# A minibinder at the aromatic surface of ependymin

A loop histidine stands out in this site on the target, ependymin from Elopomorpha. The starting design, a 67-residue minibinder, hydrogen-bonds to its backbone and sets rings against it, while its second and third helices cover strands rich in aromatic residues and methionine.

Target sequence: MQAFSLAIISLCLASDAWAQKPHPCTSPPLLVGSFSAAGPGGKFWSYGKYNYDALGQRVRFFEYGKTKNETFFMDLLMLFQEGVLYEISWETQSCEKMALEESFHPMEVPHNSTFLGQTVIGSSSGHGQGLLVNTWAGEVEEAHAKYMTTVTEHGCLPVSSLYHTEETGWMVISYFDNLIGIEDPQVFFPPPFCQTAKIEGTTNFLKVVF

Starting design: QSFFDDDDGDSFLSFFKSMSKKSDSDSKNKKRARLIALAILIYFGFFGGHPKYLYLFAKIMKLVLDD

Predicted structure:
């Protein structure tokens, strides 16, 4: 009787664990957030904000960074359905407009990633609640690259990504201030001073692929 | 050969190398083009994990770091 009851309990627990096993996931279609990036040797740092709209295939990307002793600002608007990219300079109130020939690609854990584990960010004591996160890893052999990425279990929100290549060494991206939804849809429209911009040049990514 | 059989990656890298070897009066434009490419590749490489973008990201990052 008691051995049979313990076996039933064990089977139920195992069944629940199997039913909750994570799969590679895709982010929510509407996100805003911040990131920081650190390159190898301390020679590259950046800090930025992104607005991501997978429904309209639009990305707004703000970046402040430093290479060696030089700082830079970057304000990019990528409109994949229109096939254009704006590089926006508020300092000069001017825009460079380029052909954006790459297809939109959603934010996601790569489908062939290896699940490394689920962990908790935060404390299990007191009134605090932990944040469940899943860590995935993989390799891209043709690039001699390894990656490790951590996303939230609920919502597939990015937390961190680590990349290693033979050419550059390690690069670390941290994500924070992630919010589902778009707070200001005007971020997906070029400023009025961009209205006279003409397409000059291309991202070249399609040529790189072929 | 993978996605660089037709020298498309070399064409992109050659464009940025050509810009980096111009006179000092052009150095601002060369740096800007590299940073634009790097920002795009941060999005595609980190957010999408697409193999070709990781390779290109490493090449462009090396140019930025070697500058």
């Amino acid at each position: 009787m008691q051995a049979f009851s313990l076996a039933i309990i064990s089977l139920c627990l195992a069944s629940d664990a199997w039913a909750q096993k994570p799969h590679p996931c895709t982010s929510p279609p509407l996100l805003v957030g911040s990131f920081s990036a650190a390159g190898p040797g301390g020679k590259f740092w950046s800090y930025g904000k992104y607005n991501y709209d997978a429904l309209g295939q639009r990305v707004r990307f703000f970046e402040y960074g430093k290479t060696k002793n030089e700082t830079f600002f970057m304000d990019l608007l990528m409109l994949f359905q229109e096939g254009v990219l704006y590089e926006i300079s508020w300092e000069t109130q001017s825009c460079e407009k380029m052909a954006l020939e790459e297809s939109f690609h959603p934010m996601e854990v790569p489908h062939n990633s290896t699940f490394l584990g689920q962990t908790v960010i935060g404390s299990s004591s007191g009134h605090g609640q932990g944040l469940l996160v899943n860590t995935w890893a993989g390799e891209v052999e043709e690039a001699h690259a390894k990656y490790m990425t951590t996303v939230t279990e609920h919502g597939c929100l990015p937390v961190s990504s680590l990349y290693h290549t033979e050419e550059t060494g390690w690069m670390v991206i941290s994500y924070f201030d992630n919010l589902i939804g778009i707070e200001d849809p005007q971020v997906f429209f070029p400023p009025p001073f961009c209205q006279t911009a003409k397409i000059e040049g291309t991202t070249n990514f399609l040529k790189v692929v072929f | 050969q993978s996605f660089f059989d037709d020298d498309d990656g070399d064409s992109f890298l050659s464009f940025f190398k050509s810009m980096s070897k111009k006179s000092d009066s052009d150095s601002k434009n060369k740096k800007r083009a590299r940073l634009i490419a790097l920002a795009i590749l941060i999005y595609f490489g980190f957010f999408g994990g697409h193999p070709k973008y990781l390779y290109l990201f490493a090449k462009i990052m090396k140019l930025v770091l070697d500058d």

All structures and changes in binding here are computed, not measured. Each variant is made from the best design so far and compared with it.

## Helices 2 and 3 against the target

The first variant is Arg32Glu/Leu54Glu. Binder Arg32, in helix 2, forms a salt bridge with target Glu87, hydrogen-bonds to the Phe73 backbone and lies against Met74. Binder Leu54, in helix 3, rests on target Val140 and Tyr163. With the pair tried, binding drops, per model.

No reliable placement of the binder emerges, so there are no new contacts to read. Glu32 would plausibly repel target Glu87, and Glu54 would bring charge into a nonpolar patch, but their effects cannot be separated. Neither is kept.

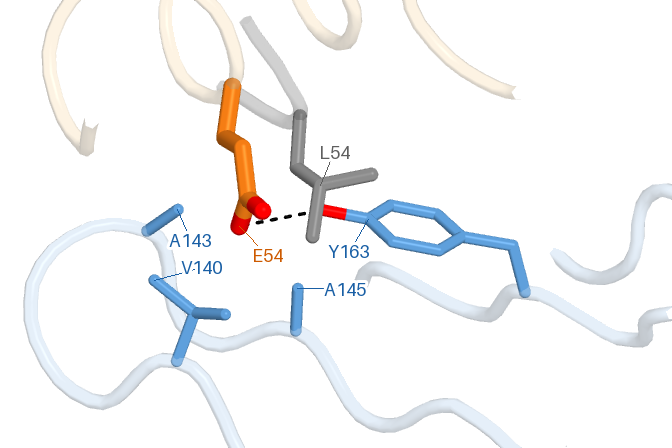
Leu54Glu beside target Val140, Ala143, Ala145 and Tyr163, with the old side chain gray, the new one orange and target residues blue. Throughout, dashed lines are the polar contacts of just the one model drawn; the text counts only contacts that most of the models share.

Phe44Tyr adds a hydroxyl to a helix 2 ring that touches target Phe80, Glu102 and His105. If it is introduced, binding is expected to stay about the same. The tyrosine keeps those neighbors and hydrogen-bonds to the backbone of target Ser103, but the binder shifts and its Phe47 loses target Tyr175. Gains and losses may cancel, and the starting design stays.

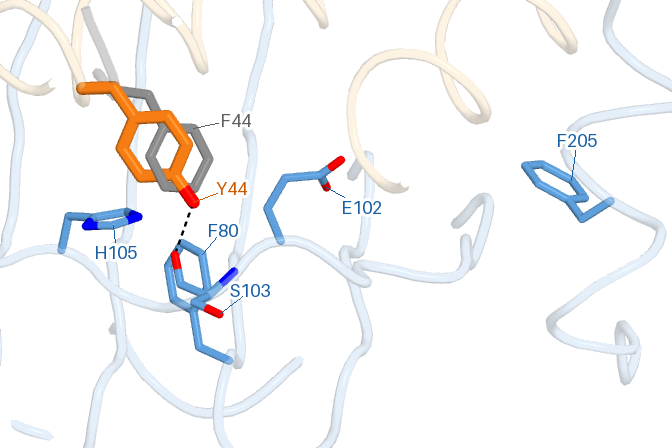
Phe44Tyr with target Phe80, Glu102, Ser103 and His105.

Phe57Trp enlarges a helix 3 ring that leans on target Met171. Here is what it does to this binder: it leaves predicted affinity about unchanged. Trp57 reaches target Thr165 as well as Met171, while helix 2 loses contacts with target Met98 and Phe205. There seems to be room for the larger ring but no net benefit, and it is set aside.

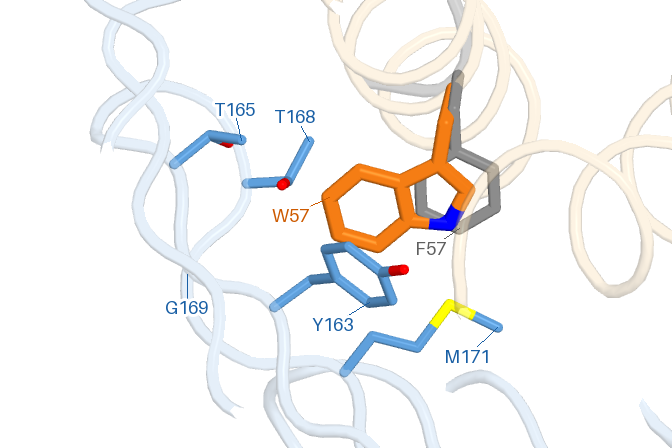
Phe57Trp near target Tyr163, Thr165, Thr168 and Met171.

Ala39Arg replaces a helix 2 methyl group that faces target Phe61. With this substitution, the binder's modelled hold on the target loosens. The complex has no dependable arrangement to inspect. A long, charged side chain is probably hard to fit where the helix lies so close to the target's strands. Ala39 stays.

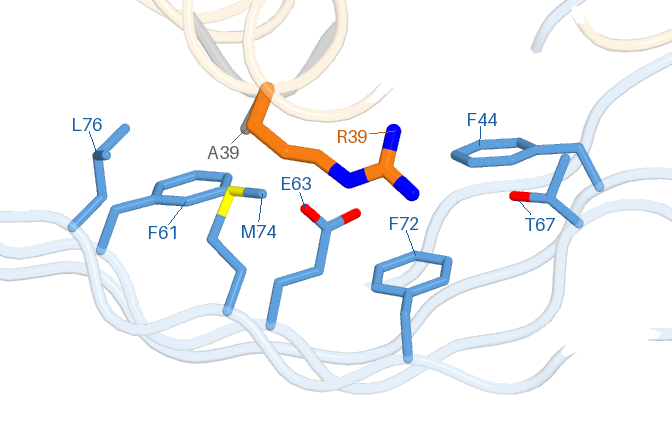
Ala39Arg among target Phe61, Glu63, Phe72, Met74 and Leu76.

A paired change is made to the binder: Asp6His/Leu35Ile. Asp6, in the N-terminal loop, has no lasting partner, while Leu35 in helix 2 lies on target Phe72 and Met74. The predicted outcome for binding is essentially no change.

His6 also stays free, and Ile35 meets target Glu70 and Phe72 but not Met74. The binder moves, and its Tyr43 gains target Met78 while losing the hydrogen bond to His105. A similarly sized aliphatic residue appears tolerable at position 35. The pair is not carried forward.

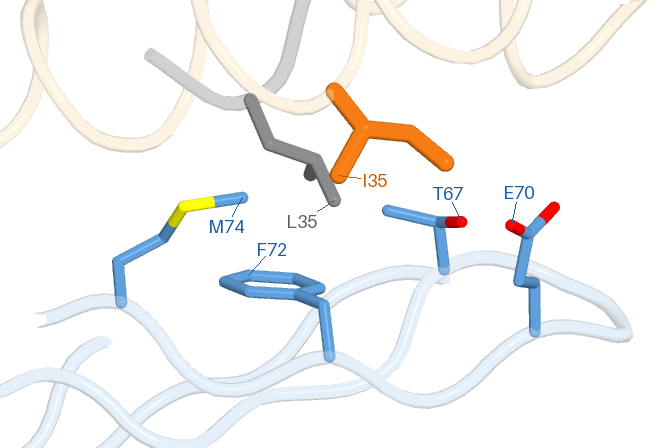
Leu35Ile with target Thr67, Glu70, Phe72 and Met74.

## The target loops around His105 and Asn69

Phe16Tyr/Gly48Ala alters a helix 1 ring with no consistent target contact and a glycine at the end of helix 2 that only grazes target Pro106 and Pro110. On this prediction, the pair would make binding far stronger, and it becomes the best design so far.

Ala48 sits against target His105, while Tyr16 has no regular partner in this structure. The binder resettles, bringing its Asp8 into a hydrogen bond with target His105 and its Phe12 against Glu102, though helix 2 gives up contacts with target Met98 and Phe205. Alanine may fill a small gap and steady the helix, since it favors helical geometry more than glycine does. Neither substitution is tested alone, so the credit belongs to the pair.

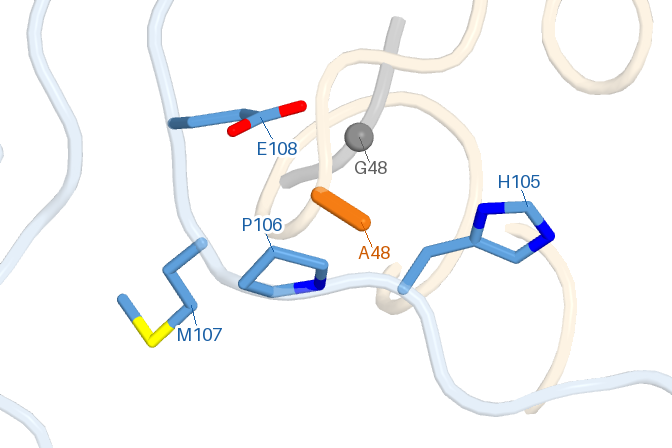
Gly48Ala beside target His105, Pro106, Met107 and Glu108.

Lys31Arg changes a helix 2 lysine that, in this design, only brushes target Glu70. When it is tried, binding rises, per model, and the substitution is kept. Arg31 forms a salt bridge with target Glu70 and touches Asn69. Binder Tyr53 and Asp67 gain hydrogen bonds to target Glu102 and Asn69, respectively, as the recent contacts of binder Asp8 and Phe12 lapse. Arginine's broad charged group may reach the carboxylate more easily than lysine's amine.

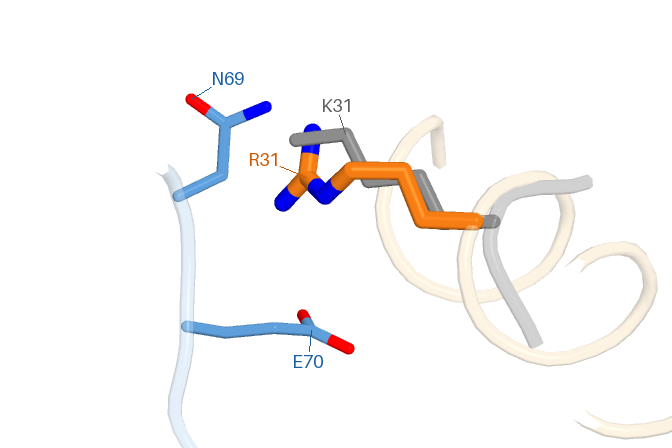
Lys31Arg with target Asn69 and Glu70.

## Helix 3 and the middle of helix 2

Tyr55Val/Leu65Val shortens two helix 3 side chains. Tyr55 contacts target Ala143 and Phe210, and Leu65 contacts target Pro40 and Lys43. If both are introduced, binding is predicted to improve, and they join the best design so far.

Val55 lies against target Val140 and Ala143, and Val65 keeps the leucine's partners. Binder Ile42 gains target Phe35 and Ile173, and binder Ala58 gains Tyr163. Smaller side chains may let the helices settle closer to the strands, though the share of each valine is unknown.

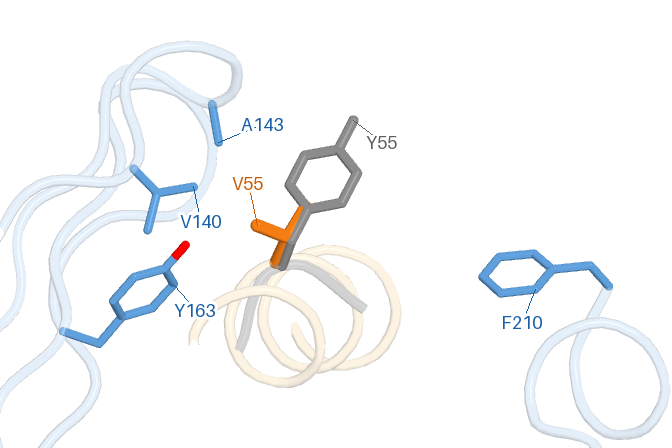
Tyr55Val near target Val140, Ala143, Tyr163 and Phe210.

Phe4Ala/Ile42Met changes an unengaged loop residue and a helix 2 isoleucine set among target Phe35, Phe61 and Ile173. The pair keeps this binder's computed affinity about where it is. Ala4 remains unengaged, Met42 trades target Phe61 for Ala37, and binder Leu35 loses target Met74. One hydrophobic side chain seems able to stand in for another here. The variant is not adopted.

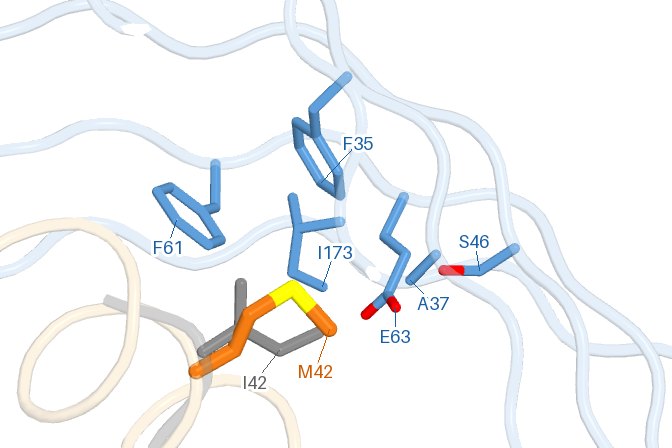
Ile42Met among target Phe35, Ala37, Phe61 and Ile173.

In Ala39Thr/Val55Asn, the outgoing alanine makes only glancing contact with target Phe61, Glu63 and Leu76, and the valine rests on Val140 and Ala143. With these substitutions, the predicted hold on the target is about unchanged.

Thr39 fits against target Phe61, Met74 and Leu76 and hydrogen-bonds to Glu63, whereas Asn55 scarcely reaches target Ala143 and Tyr163. A gain at one position could be masking a loss at the other. Position 39 apparently accepts a small polar group more readily than arginine. Neither substitution is kept.

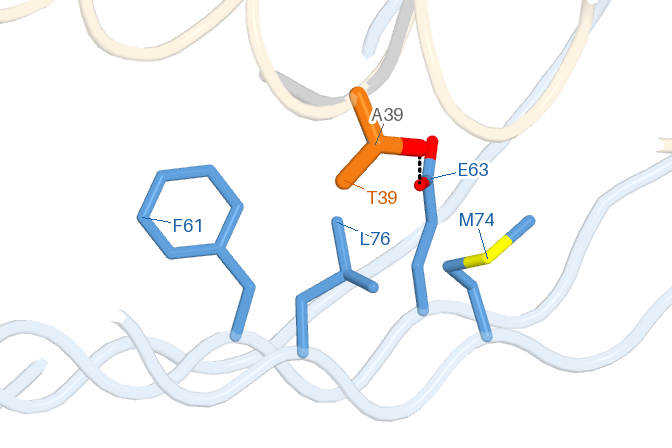
Ala39Thr with target Phe61, Glu63, Met74 and Leu76.

## The binder's N-terminal region and the strand around target Phe72

Phe15Met/Arg31Tyr replaces a helix 1 ring lying along target Thr71, Phe72 and Phe73, and an arginine now only loosely touching Glu70. The modelled outcome for binding is a large decline.

Met15 finds no stable partner, and Tyr31 hydrogen-bonds to target Thr67. Farther along helix 2, contacts with target Phe205, Phe35 and Ser161 disappear. Losing the aromatic packing, the positive charge near Glu70, or both could be responsible. Phe15 and Arg31 stay.

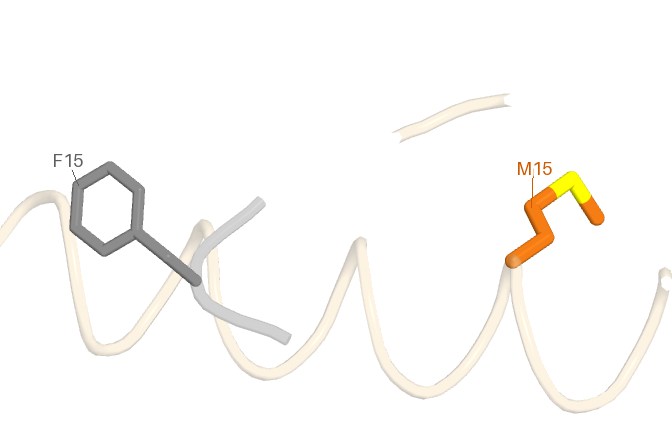
Phe15Met, with the old binder laid onto the new pose and no target residue near enough to draw.

Ser11Asp puts a charge at a helix 1 position with no persistent target contact. On this prediction, it would make binding little different. Asp11 merely skims target Asn204 and Val208, probably too peripheral a contact to matter. Ser11 is retained.

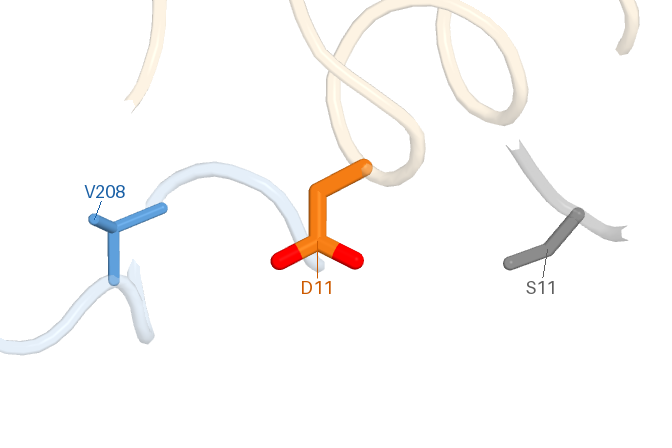
Ser11Asp near target Val208, with the old binder overlaid on the new pose.

Leu35Phe/Ala58Ser involves both main helices. Leu35 touches target Glu70, Phe72 and Met74. Ala58 touches target Tyr163 and Met171, and its backbone hydrogen-bonds to Thr168. With the pair tried, binding drops sharply, per model, and the variant is dropped.

Phe35 adds target Thr67 to the leucine's partners, and Ser58 hydrogen-bonds to target Tyr163. Binder Arg32 gains a salt bridge with target Glu96 but loses the Phe73 backbone and Met74. The larger ring may displace this arginine, one helical turn away, although the serine's lost nonpolar packing could also contribute.

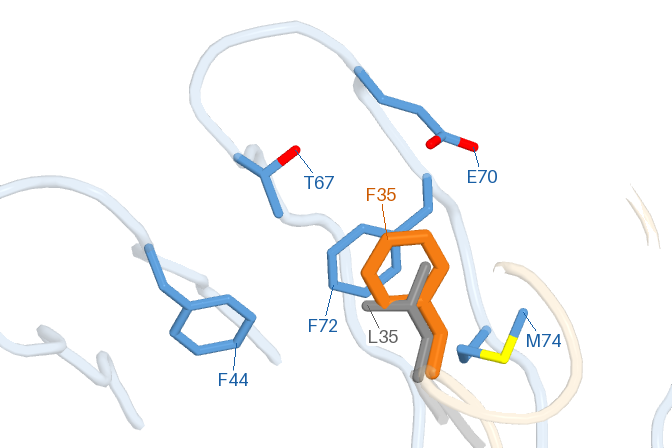
Leu35Phe among target Phe44, Thr67, Glu70, Phe72 and Met74.

Ala33Arg/Leu35Phe pairs the same leucine replacement with a change at a helix 2 alanine that has no regular target partner. If these are introduced, binding is expected to weaken greatly. Arg33 reaches target Phe205, and Phe35 keeps the leucine's neighbors. Binder Arg32 again exchanges target Phe73 and Met74 for Glu96, which casts suspicion on the shared phenylalanine. Neither substitution goes forward.

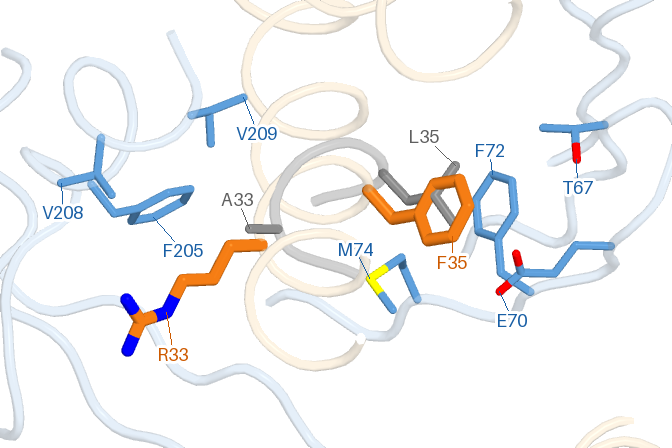
Ala33Arg/Leu35Phe with target Glu70, Phe72, Met74 and Phe205.

Asp5Ser/Leu35Phe changes that leucine along with a loop aspartate that does not engage the target. Here is the effect on this binder: predicted affinity falls steeply, and the pair is discarded.

Ser5 stays unengaged, Phe35 meets target Thr67, Phe72 and Met74, and binder Arg32 once more loses Phe73 and Met74. Leu35Phe is never tested alone, but the same loss with three different companions makes it the likely cause. Since isoleucine is tolerated here, the ring's bulk or shape is the probable difficulty.

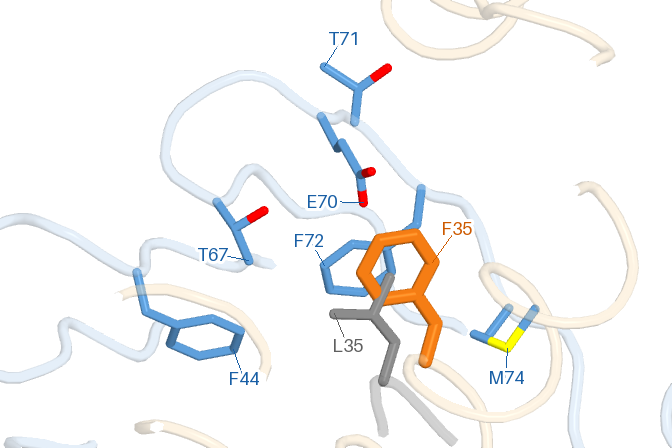
Leu35Phe beside target Thr67, Thr71, Phe72 and Met74.

Leu38Pro replaces a helix 2 leucine resting on the target's Phe44. With it, the computed hold on the target loosens greatly. Pro38 makes no lasting contact, the binder moves, and its Arg32 loses target Phe73, Met74 and the Glu87 salt bridge. Proline lacks the backbone amide hydrogen that a helix relies on, so it probably distorts helix 2 as well as removing the leucine's packing. Leu38 stays.

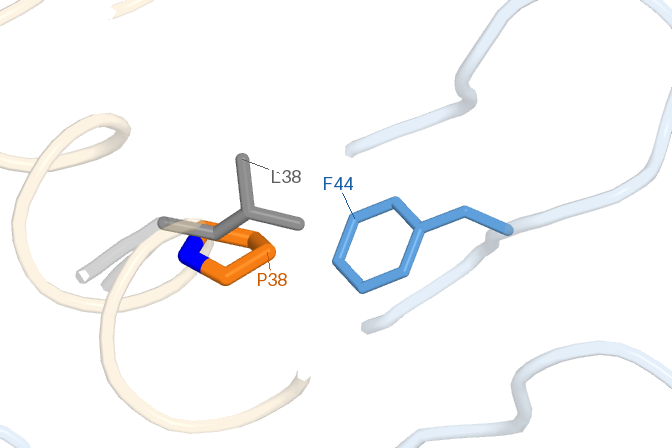
Leu38Pro next to target Phe44.

A change is made in the binder's N-terminal loop: Phe3Thr, at a residue without a settled target partner. The predicted outcome for binding is no appreciable change. Thr3 is likewise free, although binder Phe15 picks up target Met98. This end of the chain seems to contribute little, and the substitution is not kept.

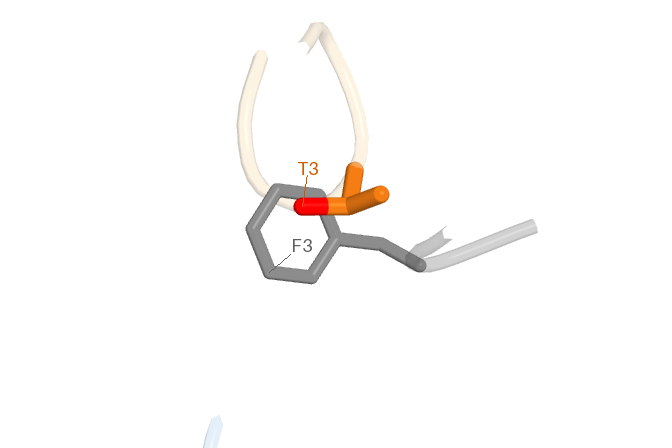
Phe3Thr, with the old binder superposed on the new pose and no target residue within drawing range.

## The whole interface

The best design overall carries Phe16Tyr/Lys31Arg/Gly48Ala/Tyr55Val/Leu65Val. It is predicted to bind far better than the starting design, and its interface is modelled with confidence.

Final design: QSFFDDDDGDSFLSFYKSMSKKSDSDSKNKRRARLIALAILIYFGFFAGHPKYLVLFAKIMKLVVDD

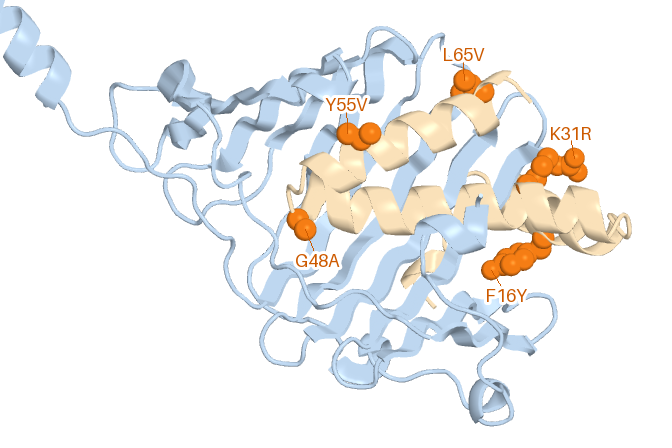
The final complex, with the target pale blue, the binder pale orange and side chains that differ from the start as orange spheres.

The predictions favor an unbroken helix 2 with a hydrophobic face against the target's strands, built from binder Leu35, Ile36, Leu38, Ile40 and Ile42 and followed by the aromatic Tyr43, Phe44, Phe46 and Phe47. Polar contacts appear to fix its position. Binder Arg32 holds target Glu87 and the Phe73 backbone, while binder Tyr43 and Phe47 hydrogen-bond to the backbones of target His105 and Glu108, respectively.

Around that core, the favored design lays helix 1 rings at positions 12, 15 and 16 against target Phe73, while helix 3 covers target Tyr163 and Met171 with the nonpolar Leu54, Phe57, Ala58 and Met61. The predictions prefer arginine to lysine at binder position 31, although its salt bridge does not persist. They also favor Ala48 with Tyr16, and compact valines at 55 and 65, each supported only as a pair.

They argue against phenylalanine at 35, proline at 38 and a long charged side chain at 39. Glutamates at 32 and 54 together are also disfavored, as is the joint replacement of Phe15 and Arg31. A new contact does not by itself improve predicted binding, and it is best judged by what the rest of the interface keeps.